Mutating an antibody Fv against protein kinase C-binding protein 1

The target is protein kinase C-binding protein 1 from Testudinoidea, possibly a single domain of it: MIGGLIVDIHGQMHPEQWVELGFTLSKASLNSGKFSASGSSICYLAIQVHSVSFETLLRGSRSLGKFIDEQDNNWYLCVPSPTNPKPKTGSYYNGGFIMKTFGSRYTGIVAAIHIELPQWVRDIKEYPKFCKALARAIINF

The starting antibody Fv, numbered sequentially along each chain, is: VH: QVQLQQSGAELVKPGASVKISCKASGYTFTEYIMNWVKQRPGKGLEWIGQIYIADGKTNYNGKFKGKATLTADKSSSTAYMQFSSLTSEDSAVYFCARSDPNNPFLLEYWGQGTTLTVSS VL: DIQMTQTTSSLSASLGDRVSISCRASQDLGGYVNWYQQKPDGTVKLLIHYATSLHSGVPSRFSGSGFGTDYSLTITNLEQEDIATYFCQQSYTPYLTFGAGTKLEIK

Every structure and outcome here is a prediction drawn from computer-built complexes, not a measurement.

The first variant changes K to T at position 57 and D to Y at position 100, both in VH, and the modelled interaction becomes far weaker. In the starting design, VH K57 in CDR-H2 hydrogen-bonds to the backbone of target N74 and Y76 and rests against N74 and T83. VH D100 in CDR-H3 forms a salt bridge with target K88. Threonine lacks lysine's reach and tyrosine lacks aspartate's charge, so either loss could matter, but the variant cannot be placed reliably and the two effects cannot be separated. The starting Fv remains the working design.

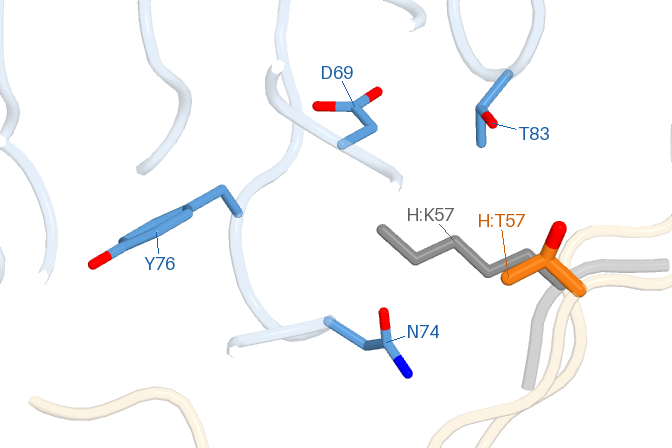
VH K to T at position 57, overlaid on the earlier pose, with the old side chain gray, the new one orange and target D69, N74, Y76 and T83 blue. Here and below, any dashes link polar atoms that lie close in one sampled model; the text goes by what most predictions agree on, which may be fewer bonds.

Changing T to S at position 52 of VL leaves the modelled interaction about the same. Neither residue makes a lasting contact with the target from this spot in CDR-L2, so the missing methyl group probably has little to disturb. The mutation is not kept.

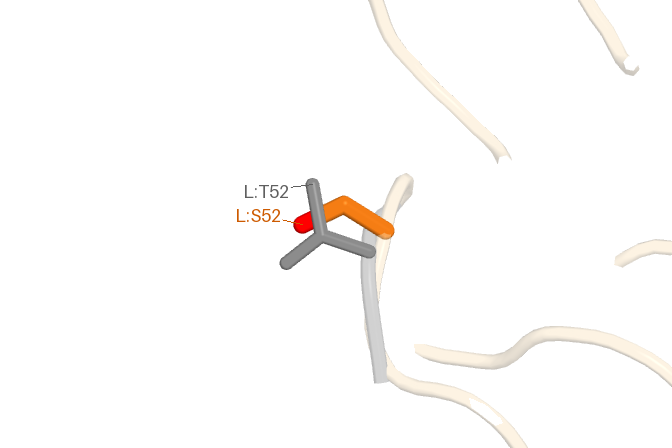
VL T to S at position 52, with no target residue near enough to draw.

Next come two VH mutations together, A to P at position 54 and N to R at position 103, and the modelled interaction gets stronger. In CDR-H2, alanine only grazes target T83, whereas the proline ring settles against it. In CDR-H3, asparagine has no consistent partner, whereas the longer arginine reaches target P15.

Elsewhere, VH N59 gains a hydrogen bond to the backbone of target N74 and VH F105 meets target W120, while VL Y92 loses its backbone hydrogen bond to target Q17 and its packing against D123. Better surface fit plausibly explains the gain, though neither mutation can be credited alone. Both enter the working design.

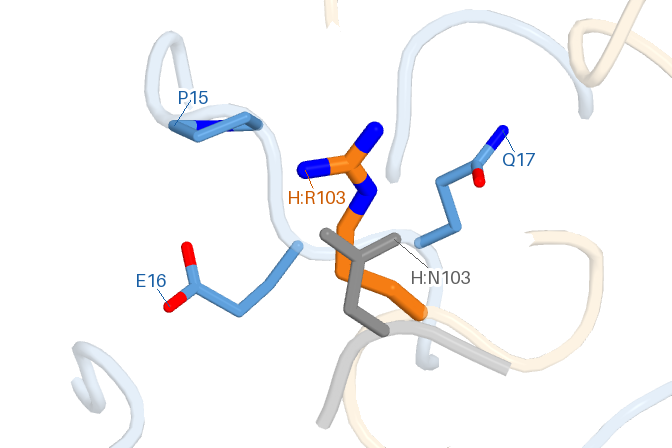
VH N to R at position 103, with target P15, E16 and Q17.

With N to Y at position 102 of VH, the modelled interaction is far weaker. This CDR-H3 asparagine lies against target E16 and W18, and its backbone hydrogen-bonds to the backbone of Q17. A large ring may be hard to accommodate so close to the target loop in this design, but there is no trustworthy structure of the variant to confirm that. Asparagine stays.

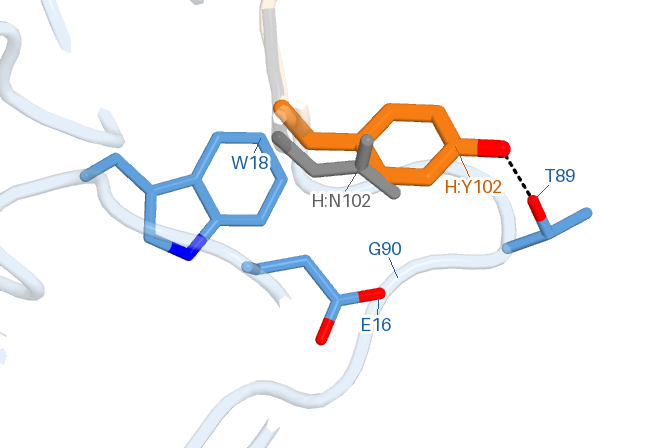
VH N to Y at position 102, with target E16, W18, T89 and G90.

Mutating S to G at position 91 of VL makes little difference to the modelled interaction. This CDR-L3 residue hydrogen-bonds to target Q17 through its backbone, which glycine can do too. Its neighbour VL Y92 recovers its contacts with target Q17 and D123, and VH E31 trades its earlier contacts with target K86 and K88 for a salt bridge to K88. The working design is unchanged.

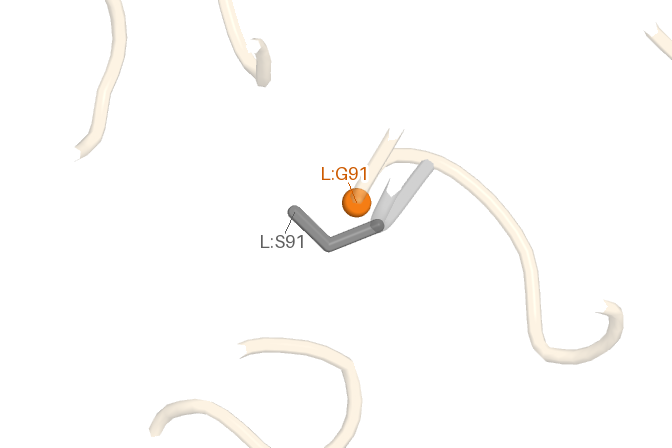
VL S to G at position 91, with no target residue within drawing range.

The modelled interaction also holds steady after P to K at position 101 of VH. Proline here in CDR-H3 touches target N84; lysine keeps that contact and adds a hydrogen bond to the backbone of target T83. VH Y52 also gains a bond to T83, and VH P104 reaches target L77. The extra contacts bring no clear benefit, perhaps because new hydrogen bonds largely replace those made with water. Proline is retained.

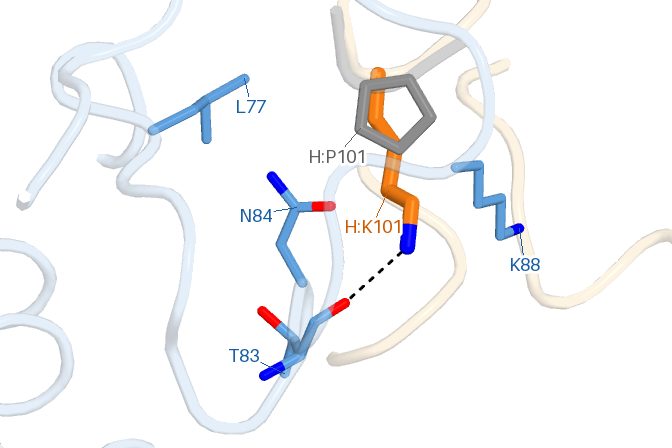
VH P to K at position 101, with target L77, T83, N84 and K88.

Changing F to L at position 105 of VH weakens the modelled interaction. The CDR-H3 phenylalanine lies against target Q17 and W120, but leucine only brushes Q17 and no longer reaches W120. VH P54 also loses target T83, and gains at VH N102, VH P104 and VL Y92 do not compensate. A broad aromatic ring seems to span this site better than a smaller branched chain, so phenylalanine stays.

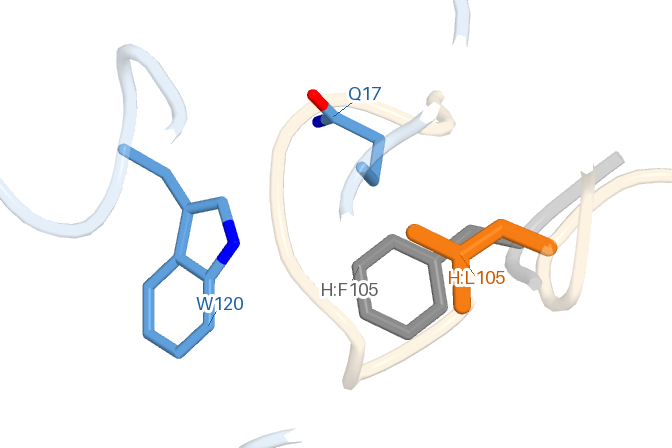
VH F to L at position 105, with target Q17 and W120.

A variant with P to K at position 94 of VL has a stronger modelled interaction. The CDR-L3 proline touches target W75 and W120, and lysine keeps only W120, so its own contacts do not explain the gain. However, VH I33 now packs against target W75 and VH Q50 hydrogen-bonds to it, while VH E31 shifts its salt bridge from target K86 to K88. Removing the rigid proline may let the tryptophan sit better against VH. The lysine joins the working design.

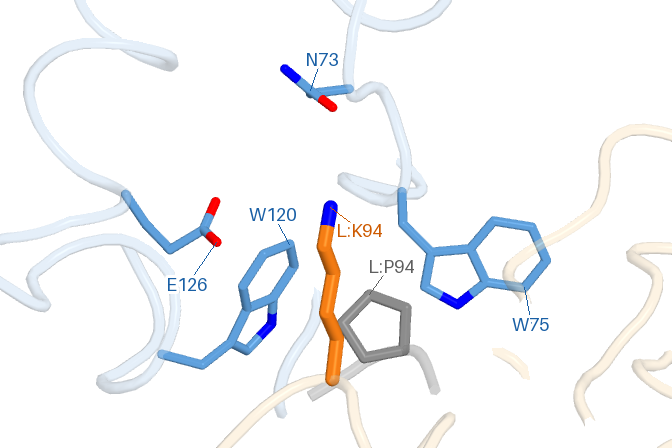
VL P to K at position 94, with target N73, W75, W120 and E126.

On this new background, N to Y at position 102 of VH makes the modelled interaction weaker. This time the variant can be placed, and tyrosine preserves asparagine's contacts with target E16 and W18 and the backbone bond to Q17. The adjacent VH R103, however, loses a salt bridge to target E16. The ring apparently adds bulk without finding a new partner, and the mutation is dropped.

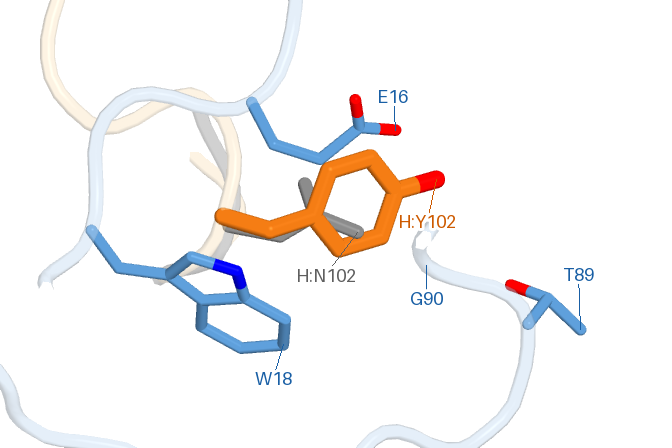
VH N to Y at position 102, beside target E16, W18, T89 and G90.

The modelled interaction weakens sharply with I to V at position 33 of VH. Isoleucine in CDR-H1 reaches target W75, while valine, one carbon smaller, makes no stable target contact. VH Q50 and VH F105 lose contacts with W75 too, and VH P104 loses target Q17. A new salt bridge from VL K94 to target E126 does not offset this. The packing around W75 appears interdependent, so that a small gap loosens several neighbours. Isoleucine is kept.

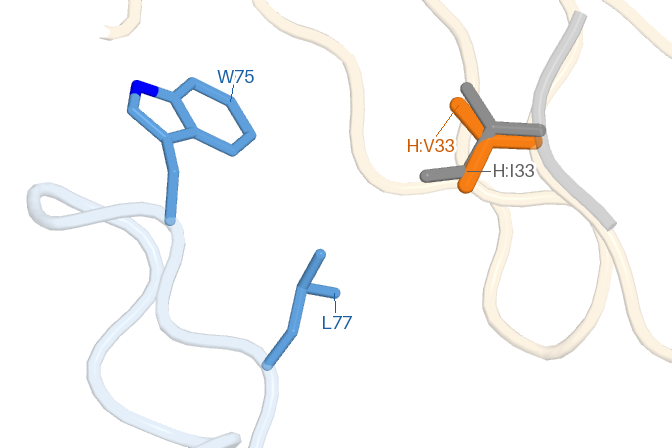
VH I to V at position 33, with target W75 and L77.

Pairing Y to H at position 52 with P to K at position 104, both in VH, gives a weaker modelled interaction. In CDR-H2, histidine keeps tyrosine's contacts with target W75 and L77 but loses the packing and hydrogen bond at T83. In CDR-H3, proline rests against target Q17 and L77, whereas lysine bonds to the backbone of Q17 and Y76 and runs along W75, L77 and W120.

Meanwhile, VL Y32 loses its packing against target Q17, as does VL Y50 against target H14. The lost contacts could be responsible, as could the cost of placing a charge among hydrophobic side chains, but the pair does not reveal which mutation does the harm. Neither is carried forward.

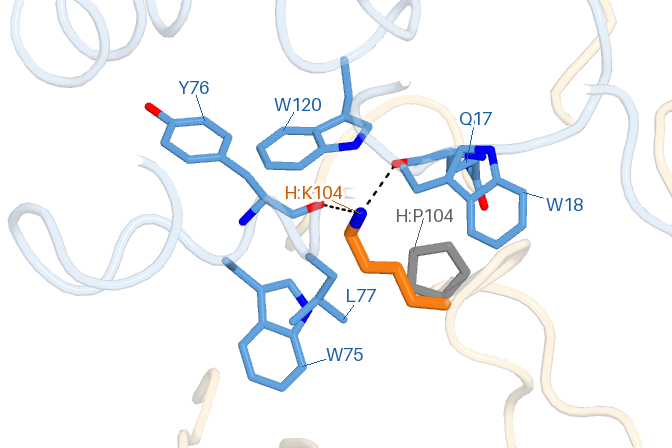
VH P to K at position 104, with target Q17, W18, W75, Y76, L77 and W120.

After N to H at position 102 of VH, the modelled interaction is essentially unchanged. Histidine keeps the contacts with target E16 and W18 and the backbone bond to Q17. VH R103 loses its salt bridge to target E16, just as with tyrosine, so that loss alone is unlikely to explain tyrosine's result. Size is a more plausible reason, with room here for the smaller ring. The working design keeps asparagine.

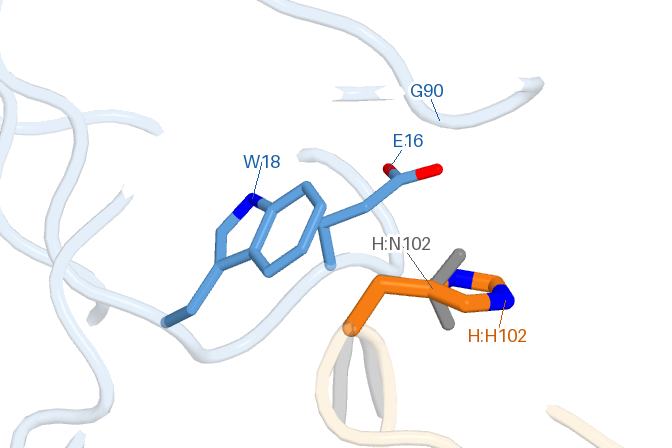
VH N to H at position 102, with target E16, W18 and G90.

Mutating K to F at position 57 of VH greatly weakens the modelled interaction. In the working design, lysine hydrogen-bonds to the backbone of target N74 and lies against N74 and W75. Phenylalanine's side chain cannot donate that bond and is much less flexible. Together with the earlier threonine-containing variant, this suggests a preference for a long chain with a polar tip, although neither variant yields a dependable structure. Lysine remains.

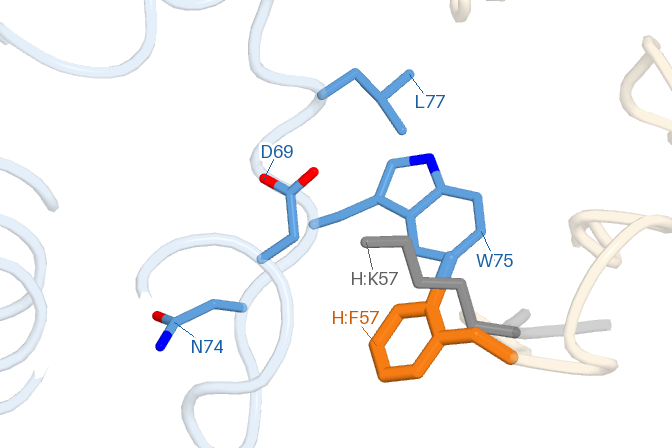
VH K to F at position 57, with target D69, N74, W75 and L77.

When S to G at position 91 of VL is repeated, now alongside VL K94, the modelled interaction gets stronger. The backbone bond to target Q17 persists, and the changes lie around it. VL Y32 moves its packing and a hydrogen bond from target M13 to P15, VL Y92 gains a hydrogen bond to target D123, and VH R103 gives up its salt bridge to target E16. Small, flexible glycine may let the tyrosines settle in a way that pays off only on this background. The working design takes the mutation.

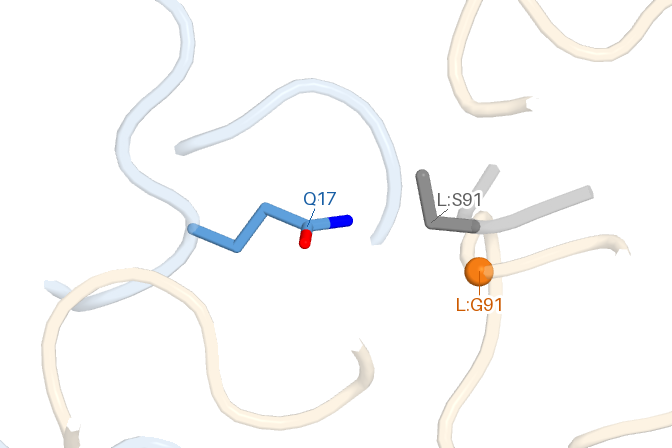
VL S to G at position 91, with target Q17.

A much weaker modelled interaction follows Y to L at position 32 of VL. This CDR-L1 tyrosine hydrogen-bonds to the backbone of target H14 and P15 and contacts P15, Q17 and Q119. Leucine, with neither ring nor hydroxyl, retains only Q17 and Q119. VL Y92 also loses its bond to target D123, and new polar contacts with target M13, D69 and E126 do not compensate. Tyrosine probably anchors this target loop, and it stays.

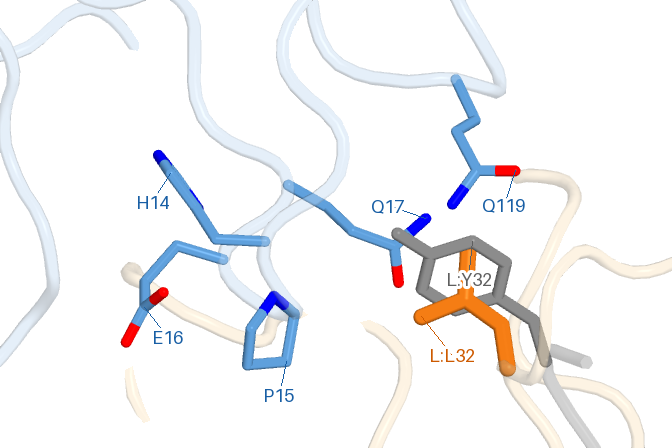
VL Y to L at position 32, with target H14, P15, E16, Q17 and Q119.

The best design overall carries A to P at position 54 and N to R at position 103 in VH, with S to G at position 91 and P to K at position 94 in VL. Its modelled interaction is far stronger than that of the starting Fv, and its interface is predicted with moderate confidence. Its sequence is: VH: QVQLQQSGAELVKPGASVKISCKASGYTFTEYIMNWVKQRPGKGLEWIGQIYIPDGKTNYNGKFKGKATLTADKSSSTAYMQFSSLTSEDSAVYFCARSDPNRPFLLEYWGQGTTLTVSS VL: DIQMTQTTSSLSASLGDRVSISCRASQDLGGYVNWYQQKPDGTVKLLIHYATSLHSGVPSRFSGSGFGTDYSLTITNLEQEDIATYFCQQGYTKYLTFGAGTKLEIK

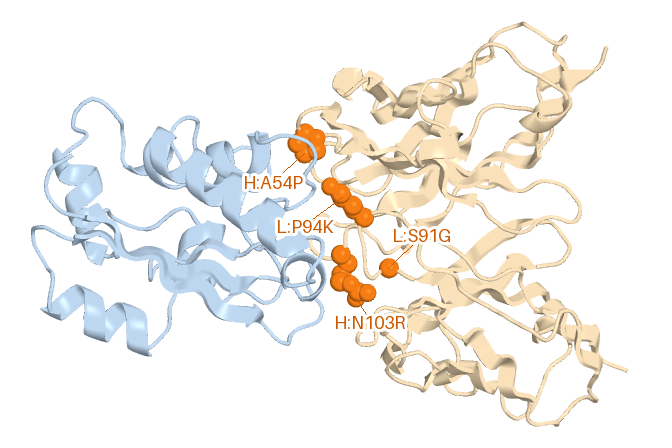
The whole final complex, with the target pale blue, the binder pale orange and side chains that differ from the start as orange spheres.

The predictions favor a binder that closely surrounds target W75 and holds the target loop from H14 to W18. Around W75 and nearby T83, that means tyrosine at VH 52, a hydrogen-bonding glutamine at VH 50 and lysine at VH 57. Isoleucine is preferred to valine at VH 33, although it is not a direct contact in the final model. Along the loop, the predictions favor tyrosine at VL 32 to bond with the backbone, an aromatic ring at VH 105 to bridge Q17 and W120, and a modestly sized asparagine or histidine at VH 102.

VH P54 and R103 are favored as a pair, as is VL K94 beside target W120, with glycine at VL 91 helping once that lysine is present. The predictions argue against shrinking VH 33, VH 105 or VL 32, against phenylalanine at VH 57 or tyrosine at VH 102, and against combining VH H52 with K104. On this target, extra hydrogen bonds or salt bridges are not expected to make up for a poorer fit.